The target is a putative kinase from Spirosoma, possibly just one domain of it. The binding site spans several helices and neighbouring strands and loops, including the end of the chain. Every structure and outcome here is a computational prediction, not a measurement.

Target sequence: MKKVLILVGLSGSGKSTLARQYCRDKADYLRVNRDDLRRSLLSVSLSEYNQTWPECERERVERIVNELQTTTILKGLKQGWNLVIDNTNLRLSYISQFRKLLLSQSEPVAVTYQLVDTPVEECIKRDRYRDDSVGEAVIRRQAQQLAALKKQFDFNSEVLSAADWTEAVSFE

Starting design, a three-helix minibinder: SNLSEKELMDRISGLALDRIKNKKTMSAEEYAAKKAAAKVLIKELRAKFGEDSAEAVKWSIIKEAKRQ

Residues numbered up to 68 are the binder's, and those above 90 are the target's.

## Round 1: A56N, I62Y

What happens with A56N and I62Y in helix 3, where A56 grazes L92 and Q152, and I62 packs against W165 and V169?

The pair is predicted to stabilize the complex greatly and enters the working design. Y62 hydrogen-bonds to the backbone of V159 and S161 and packs against L160, D164, W165 and A168, while N56 only brushes L92. The ring's reach may explain the gain, though neither edit is tested alone.

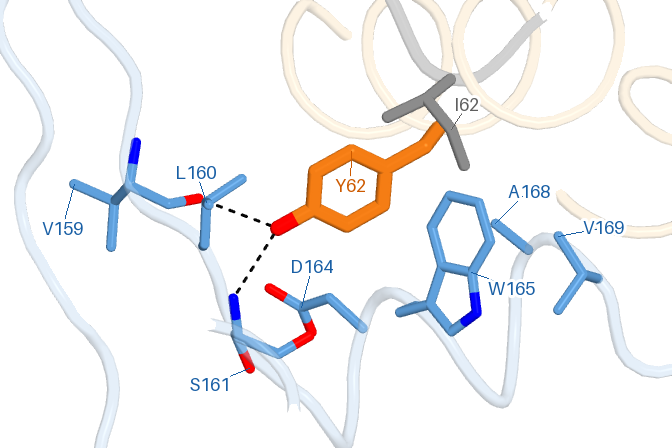
I62Y near V159, S161 and W165, with the old side chain gray, the new orange and target residues blue. Only one of the repeated predictions is pictured each time, with dashes for its possible hydrogen bonds; the discussion ignores those that don't recur across predictions.

## Round 2: R46T, K58H, W59R

R46 and K58 form salt bridges with E172, and W59 lies against R99, L103, L160 and W165. How do R46T, K58H and W59R fare?

They are expected to hurt badly, leaving no reliable binding mode. Shortening the side chains that pair with E172 and putting a charge into a largely hydrophobic patch could both contribute.

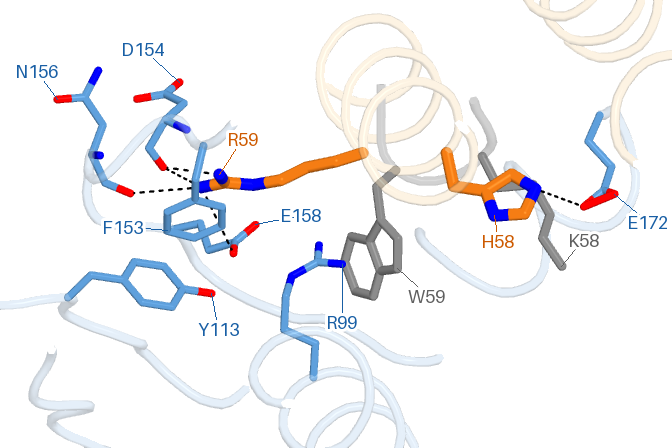
W59R and K58H with R99, D154 and E172.

## Round 3: R19V, I42R

What comes of R19V and I42R, when R19 hydrogen-bonds to S170 and I42 rests on F171?

A large destabilization is predicted, and the binder cannot be placed with confidence. Valine's side chain cannot hydrogen-bond, and arginine may cover the aromatic ring less well than isoleucine.

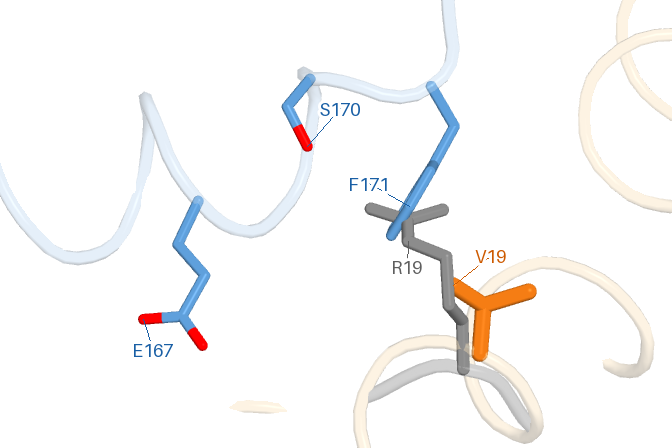
R19V with E167, S170 and F171.

## Round 4: I20V, K23G, K58R

I20 contacts A168, K23 skims E167, and K58 pairs with E172. What do I20V, K23G and K58R do?

Together they are expected to hurt. V20 still meets A168, but G23 has no lasting contact. R58 loses the salt bridge and sits near the positive K100, so repulsion is a possible cause.

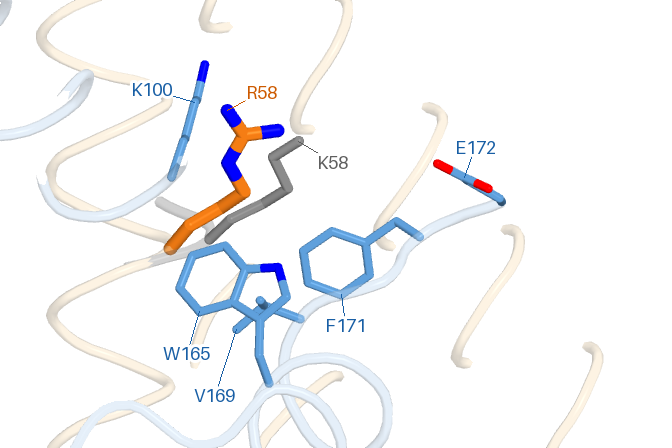
K58R with K100, W165 and E172.

## Round 5: I42Y, Y62N, K63Y

I42 sits on F171, Y62 bonds to the target backbone, and K63 pairs with D154 near R99. Where do I42Y, Y62N and K63Y lead?

The set is predicted to destabilize the complex severely, with no trustworthy arrangement. Possible causes include crowding at 42, less packing surface at 62 and the missing charge at 63.

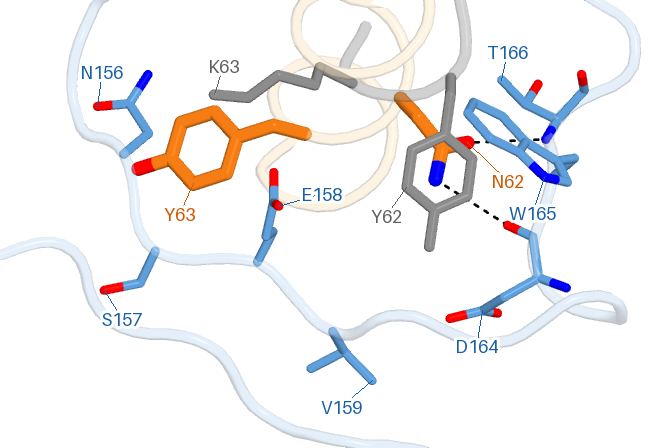
Y62N and K63Y with E158, V159 and W165.

## Round 6: I12L, Y62R

What about I12L and Y62R, given that I12 touches F171 and Y62 lies against L160, W165 and A168?

These are expected to hurt greatly, and the binder's position becomes uncertain. Leucine is a mild substitution, so a charge among hydrophobic neighbours at 62 is the likelier, though unproven, cause.

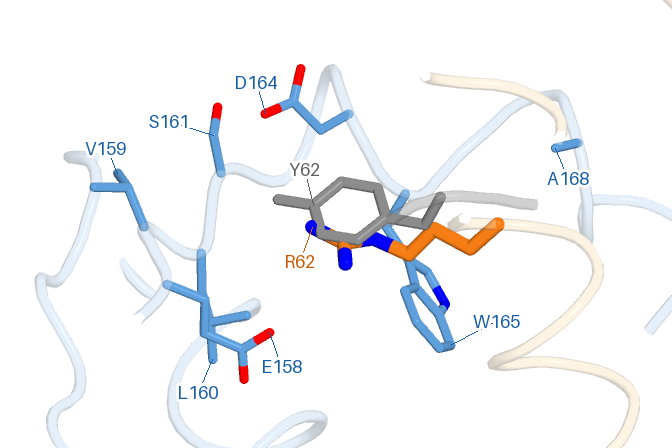
Y62R with L160, D164 and W165.

## Round 7: A16V, K39S, Y62I

A16 packs against F171, K39 grazes it, and Y62 bonds to V159 and S161. What follows from A16V, K39S and Y62I, which restores the original isoleucine?

The trio is predicted to stabilize the complex greatly and is carried into the working design. V16 meets F171, S39 meets E172, and I62 contacts D164, E167, A168 and F171. Helix 1 also reaches Q152 through E5 and M9. A snugger fit around F171 may outweigh the tyrosine's lost hydrogen bonds.

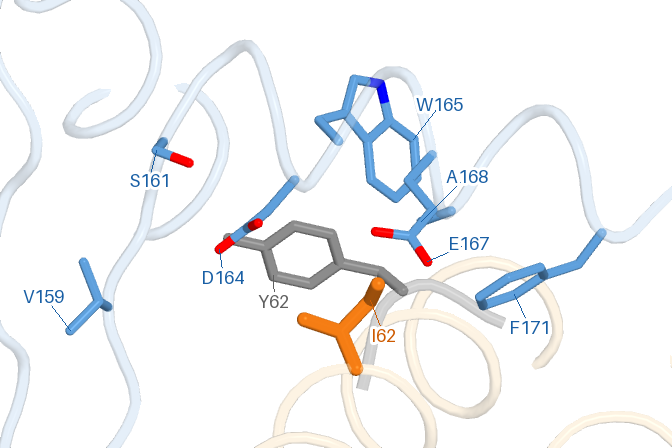
Y62I with D164, E167, A168 and F171.

## Round 8: K43I, K66P

K43 brushes E172, and K66 forms a salt bridge with D164. What is the effect of K43I and K66P?

A large loss of stability is predicted, with no dependable placement. Both edits remove positive charge near acidic residues, and proline may also disturb the end of helix 3.

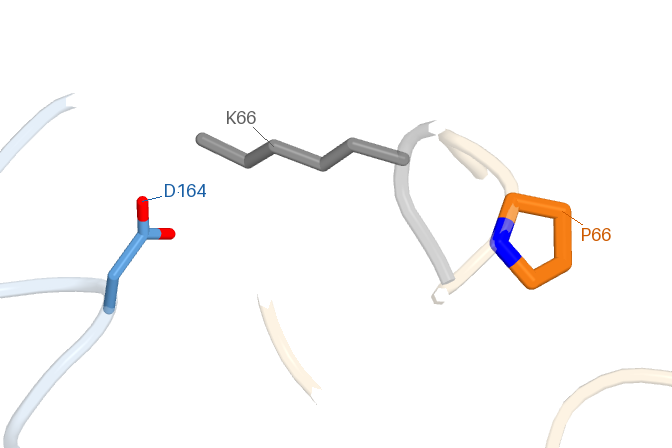
K66P near D164, laid onto the earlier design's pose.

## Round 9: K43I, R46I

How does K43I, at the edge of E172, fare alongside R46I, which replaces a salt-bridge partner of that residue?

The pair is expected to hurt badly. Neither isoleucine keeps a steady target contact, and I42 leaves F171. Helix 2 probably benefits from positive charge facing the target's acidic end.

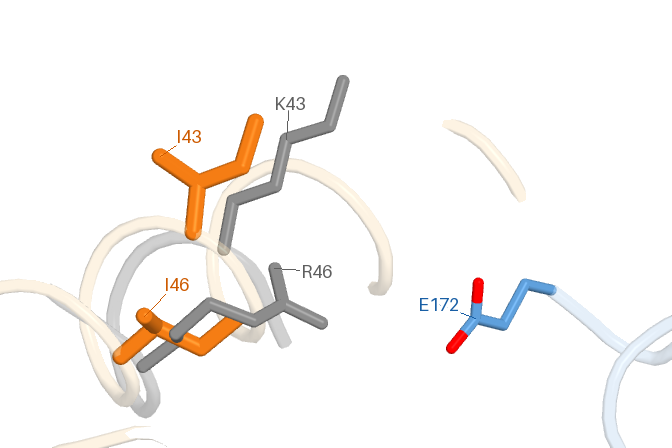
R46I and K43I near E172.

## Round 10: I20P, K63L

I20 now rests on F171, while K63 pairs with E158 and bonds to the backbone of D154 and N156. What do I20P and K63L change?

They are predicted to destabilize the complex. P20 loses steady contact and may distort helix 1. L63 still packs against E158 but cannot make lysine's polar bonds, which may matter more than easing repulsion from nearby R99.

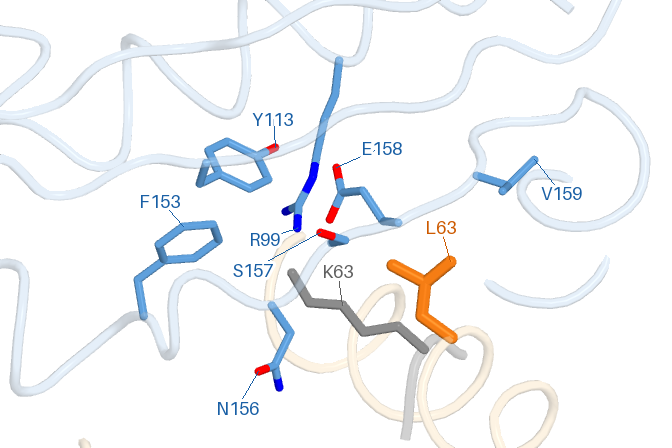
K63L with R99, N156 and E158.

## Round 11: E55K, I61V

With E55 against W165 and I61 against F171, what do E55K and I61V bring?

Predicted stability is about the same, so the working design is unchanged. Both new residues keep those contacts, suggesting that packing matters more than charge at 55 and that 61 can spare a methyl group.

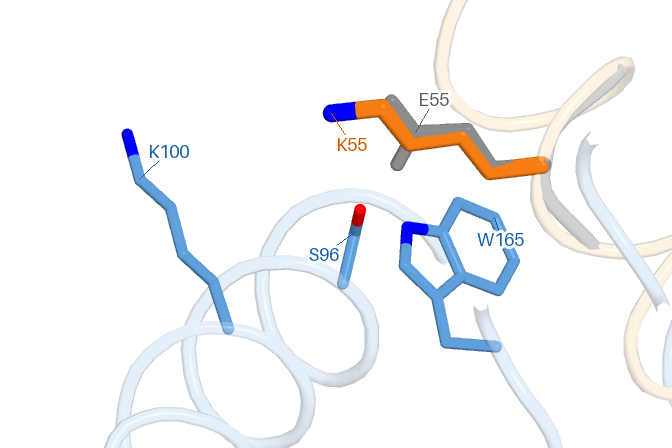
E55K with S96, K100 and W165.

## Round 12: K6D, D52E, K63L

K6 skims K151, D52 hydrogen-bonds to S96, and K63 bonds to D154, N156 and E158. How do K6D, D52E and K63L turn out?

They are expected to hurt considerably. D6 still only skims K151, E52 keeps its packing but loses the hydrogen bond, and L63 merely brushes N156 and S157. The missing polar bonds along helix 3 are a likely cause.

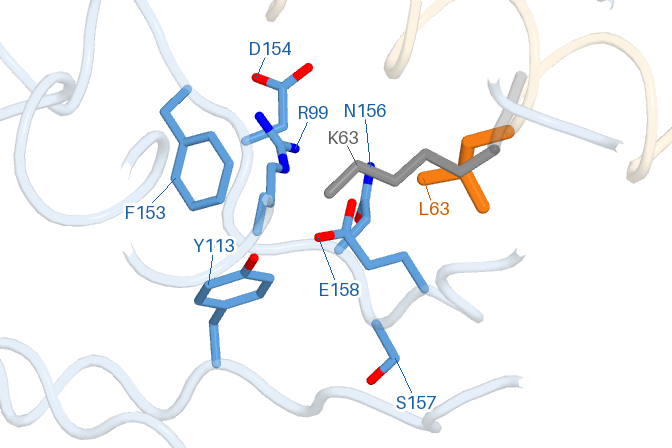
K63L with D154, N156 and E158.

## Round 13: E5Q, M9L, N56H

E5 and M9 meet Q152, while N56 now hydrogen-bonds to R99 and the Q152 backbone. What results from E5Q, M9L and N56H?

The complex is predicted to be greatly destabilized. Q5 and H56 preserve the hydrogen bonds, although L9 only grazes Q152 and I42 slips off F171. These contacts do not readily explain so large a drop.

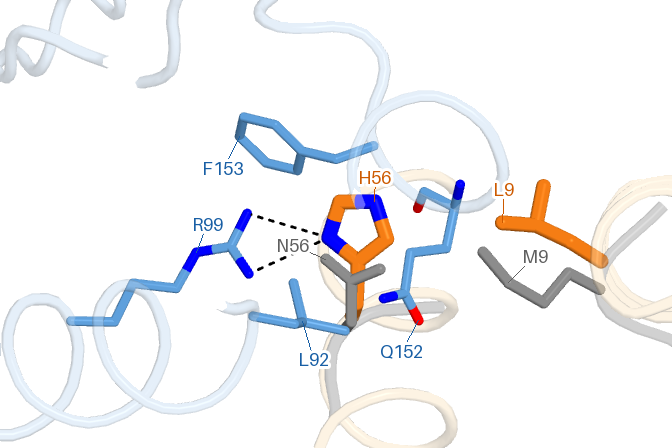
N56H and M9L with L92, R99, Q152 and F153.

## Round 14: S53A, N56A

What happens with S53A and N56A, where S53 brushes L92 and N56 links R99 and Q152?

The edits are expected to hurt greatly, and no convincing arrangement emerges. Alanine cannot supply asparagine's hydrogen bonds, which probably matter more than the light touch of S53.

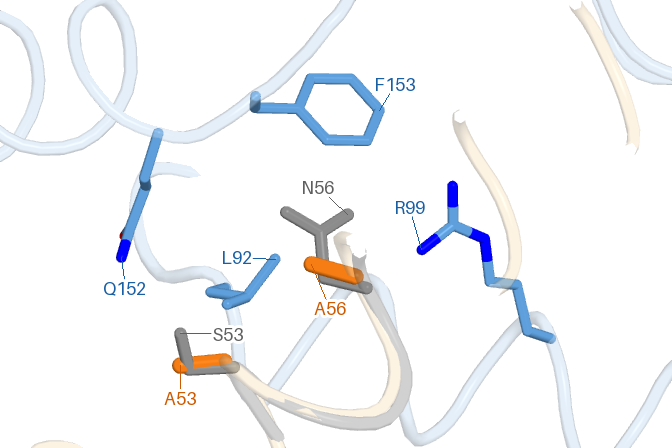
N56A and S53A near L92, R99 and Q152, laid onto the earlier design's pose.

## Round 15: V16A, D52E

V16 packs against F171, and D52 sits against L92, S93 and S96. What do V16A and D52E do together?

They are predicted to destabilize the complex sharply, leaving the binding mode unresolved. Alanine offers F171 less surface, and the longer glutamate may fit poorly at S96, as round 12 also suggests.

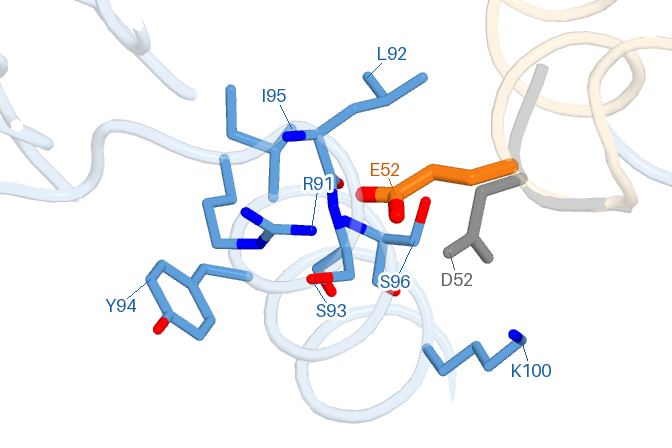
D52E near L92, S93 and S96, laid onto the earlier design's pose.

## Round 16: R19V, R46N, N56V

R19 now just grazes F171, R46 pairs with E172, and N56 bonds to R99 and Q152. How do R19V, R46N and N56V fare?

The combination is expected to hurt badly, with no credible placement. Losing both the salt bridge at 46 and the hydrogen bonds at 56 is a plausible reason.

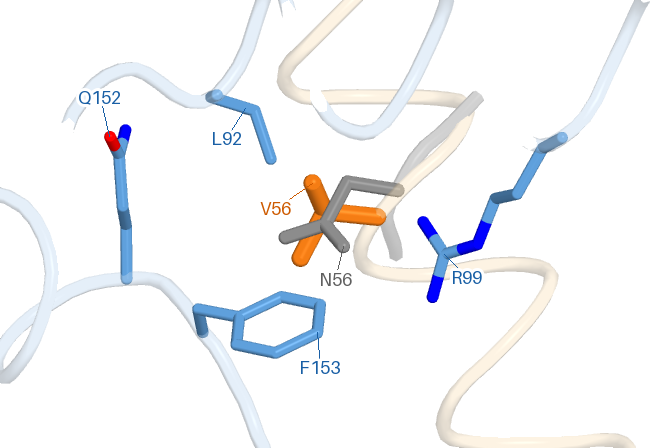
N56V near L92, R99 and Q152, laid onto the earlier design's pose.

## What this target wants

The best design comes from round 7 and differs from the start by A16V, K39S and A56N. Its modelled interface is confident, and it is predicted to form a much more stable complex.

Final sequence: SNLSEKELMDRISGLVLDRIKNKKTMSAEEYAAKKAAASVLIKELRAKFGEDSAENVKWSIIKEAKRQ

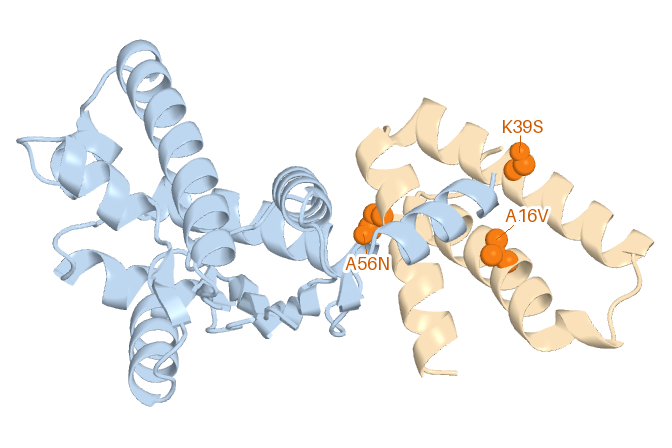
The whole final complex, with the target pale blue, the binder pale orange and side chains that differ from the start as orange spheres.

Every round combines edits, so preferences at single positions are inferences. The predictions favor aliphatic side chains around F171, at binder positions 16, 20, 42, 61 and 62, and tryptophan at 59 against L103, L160 and W165. Tyrosine at 62 also appears in an improved design, and lysine at 55 and valine at 61 seem tolerated.

Around this core, they favor positive charges facing the target's acids: R46 and K58 at E172, K63 at E158, K66 at D164 and R67 at D154. Short polar side chains suit the other contacts, with D52 bonding to S96 and N56 to R99 and Q152.

They disfavor removing those salt bridges, placing arginine at the packing positions 42, 59 and 62, lengthening D52, making position 56 nonpolar and putting proline into the contacting helices.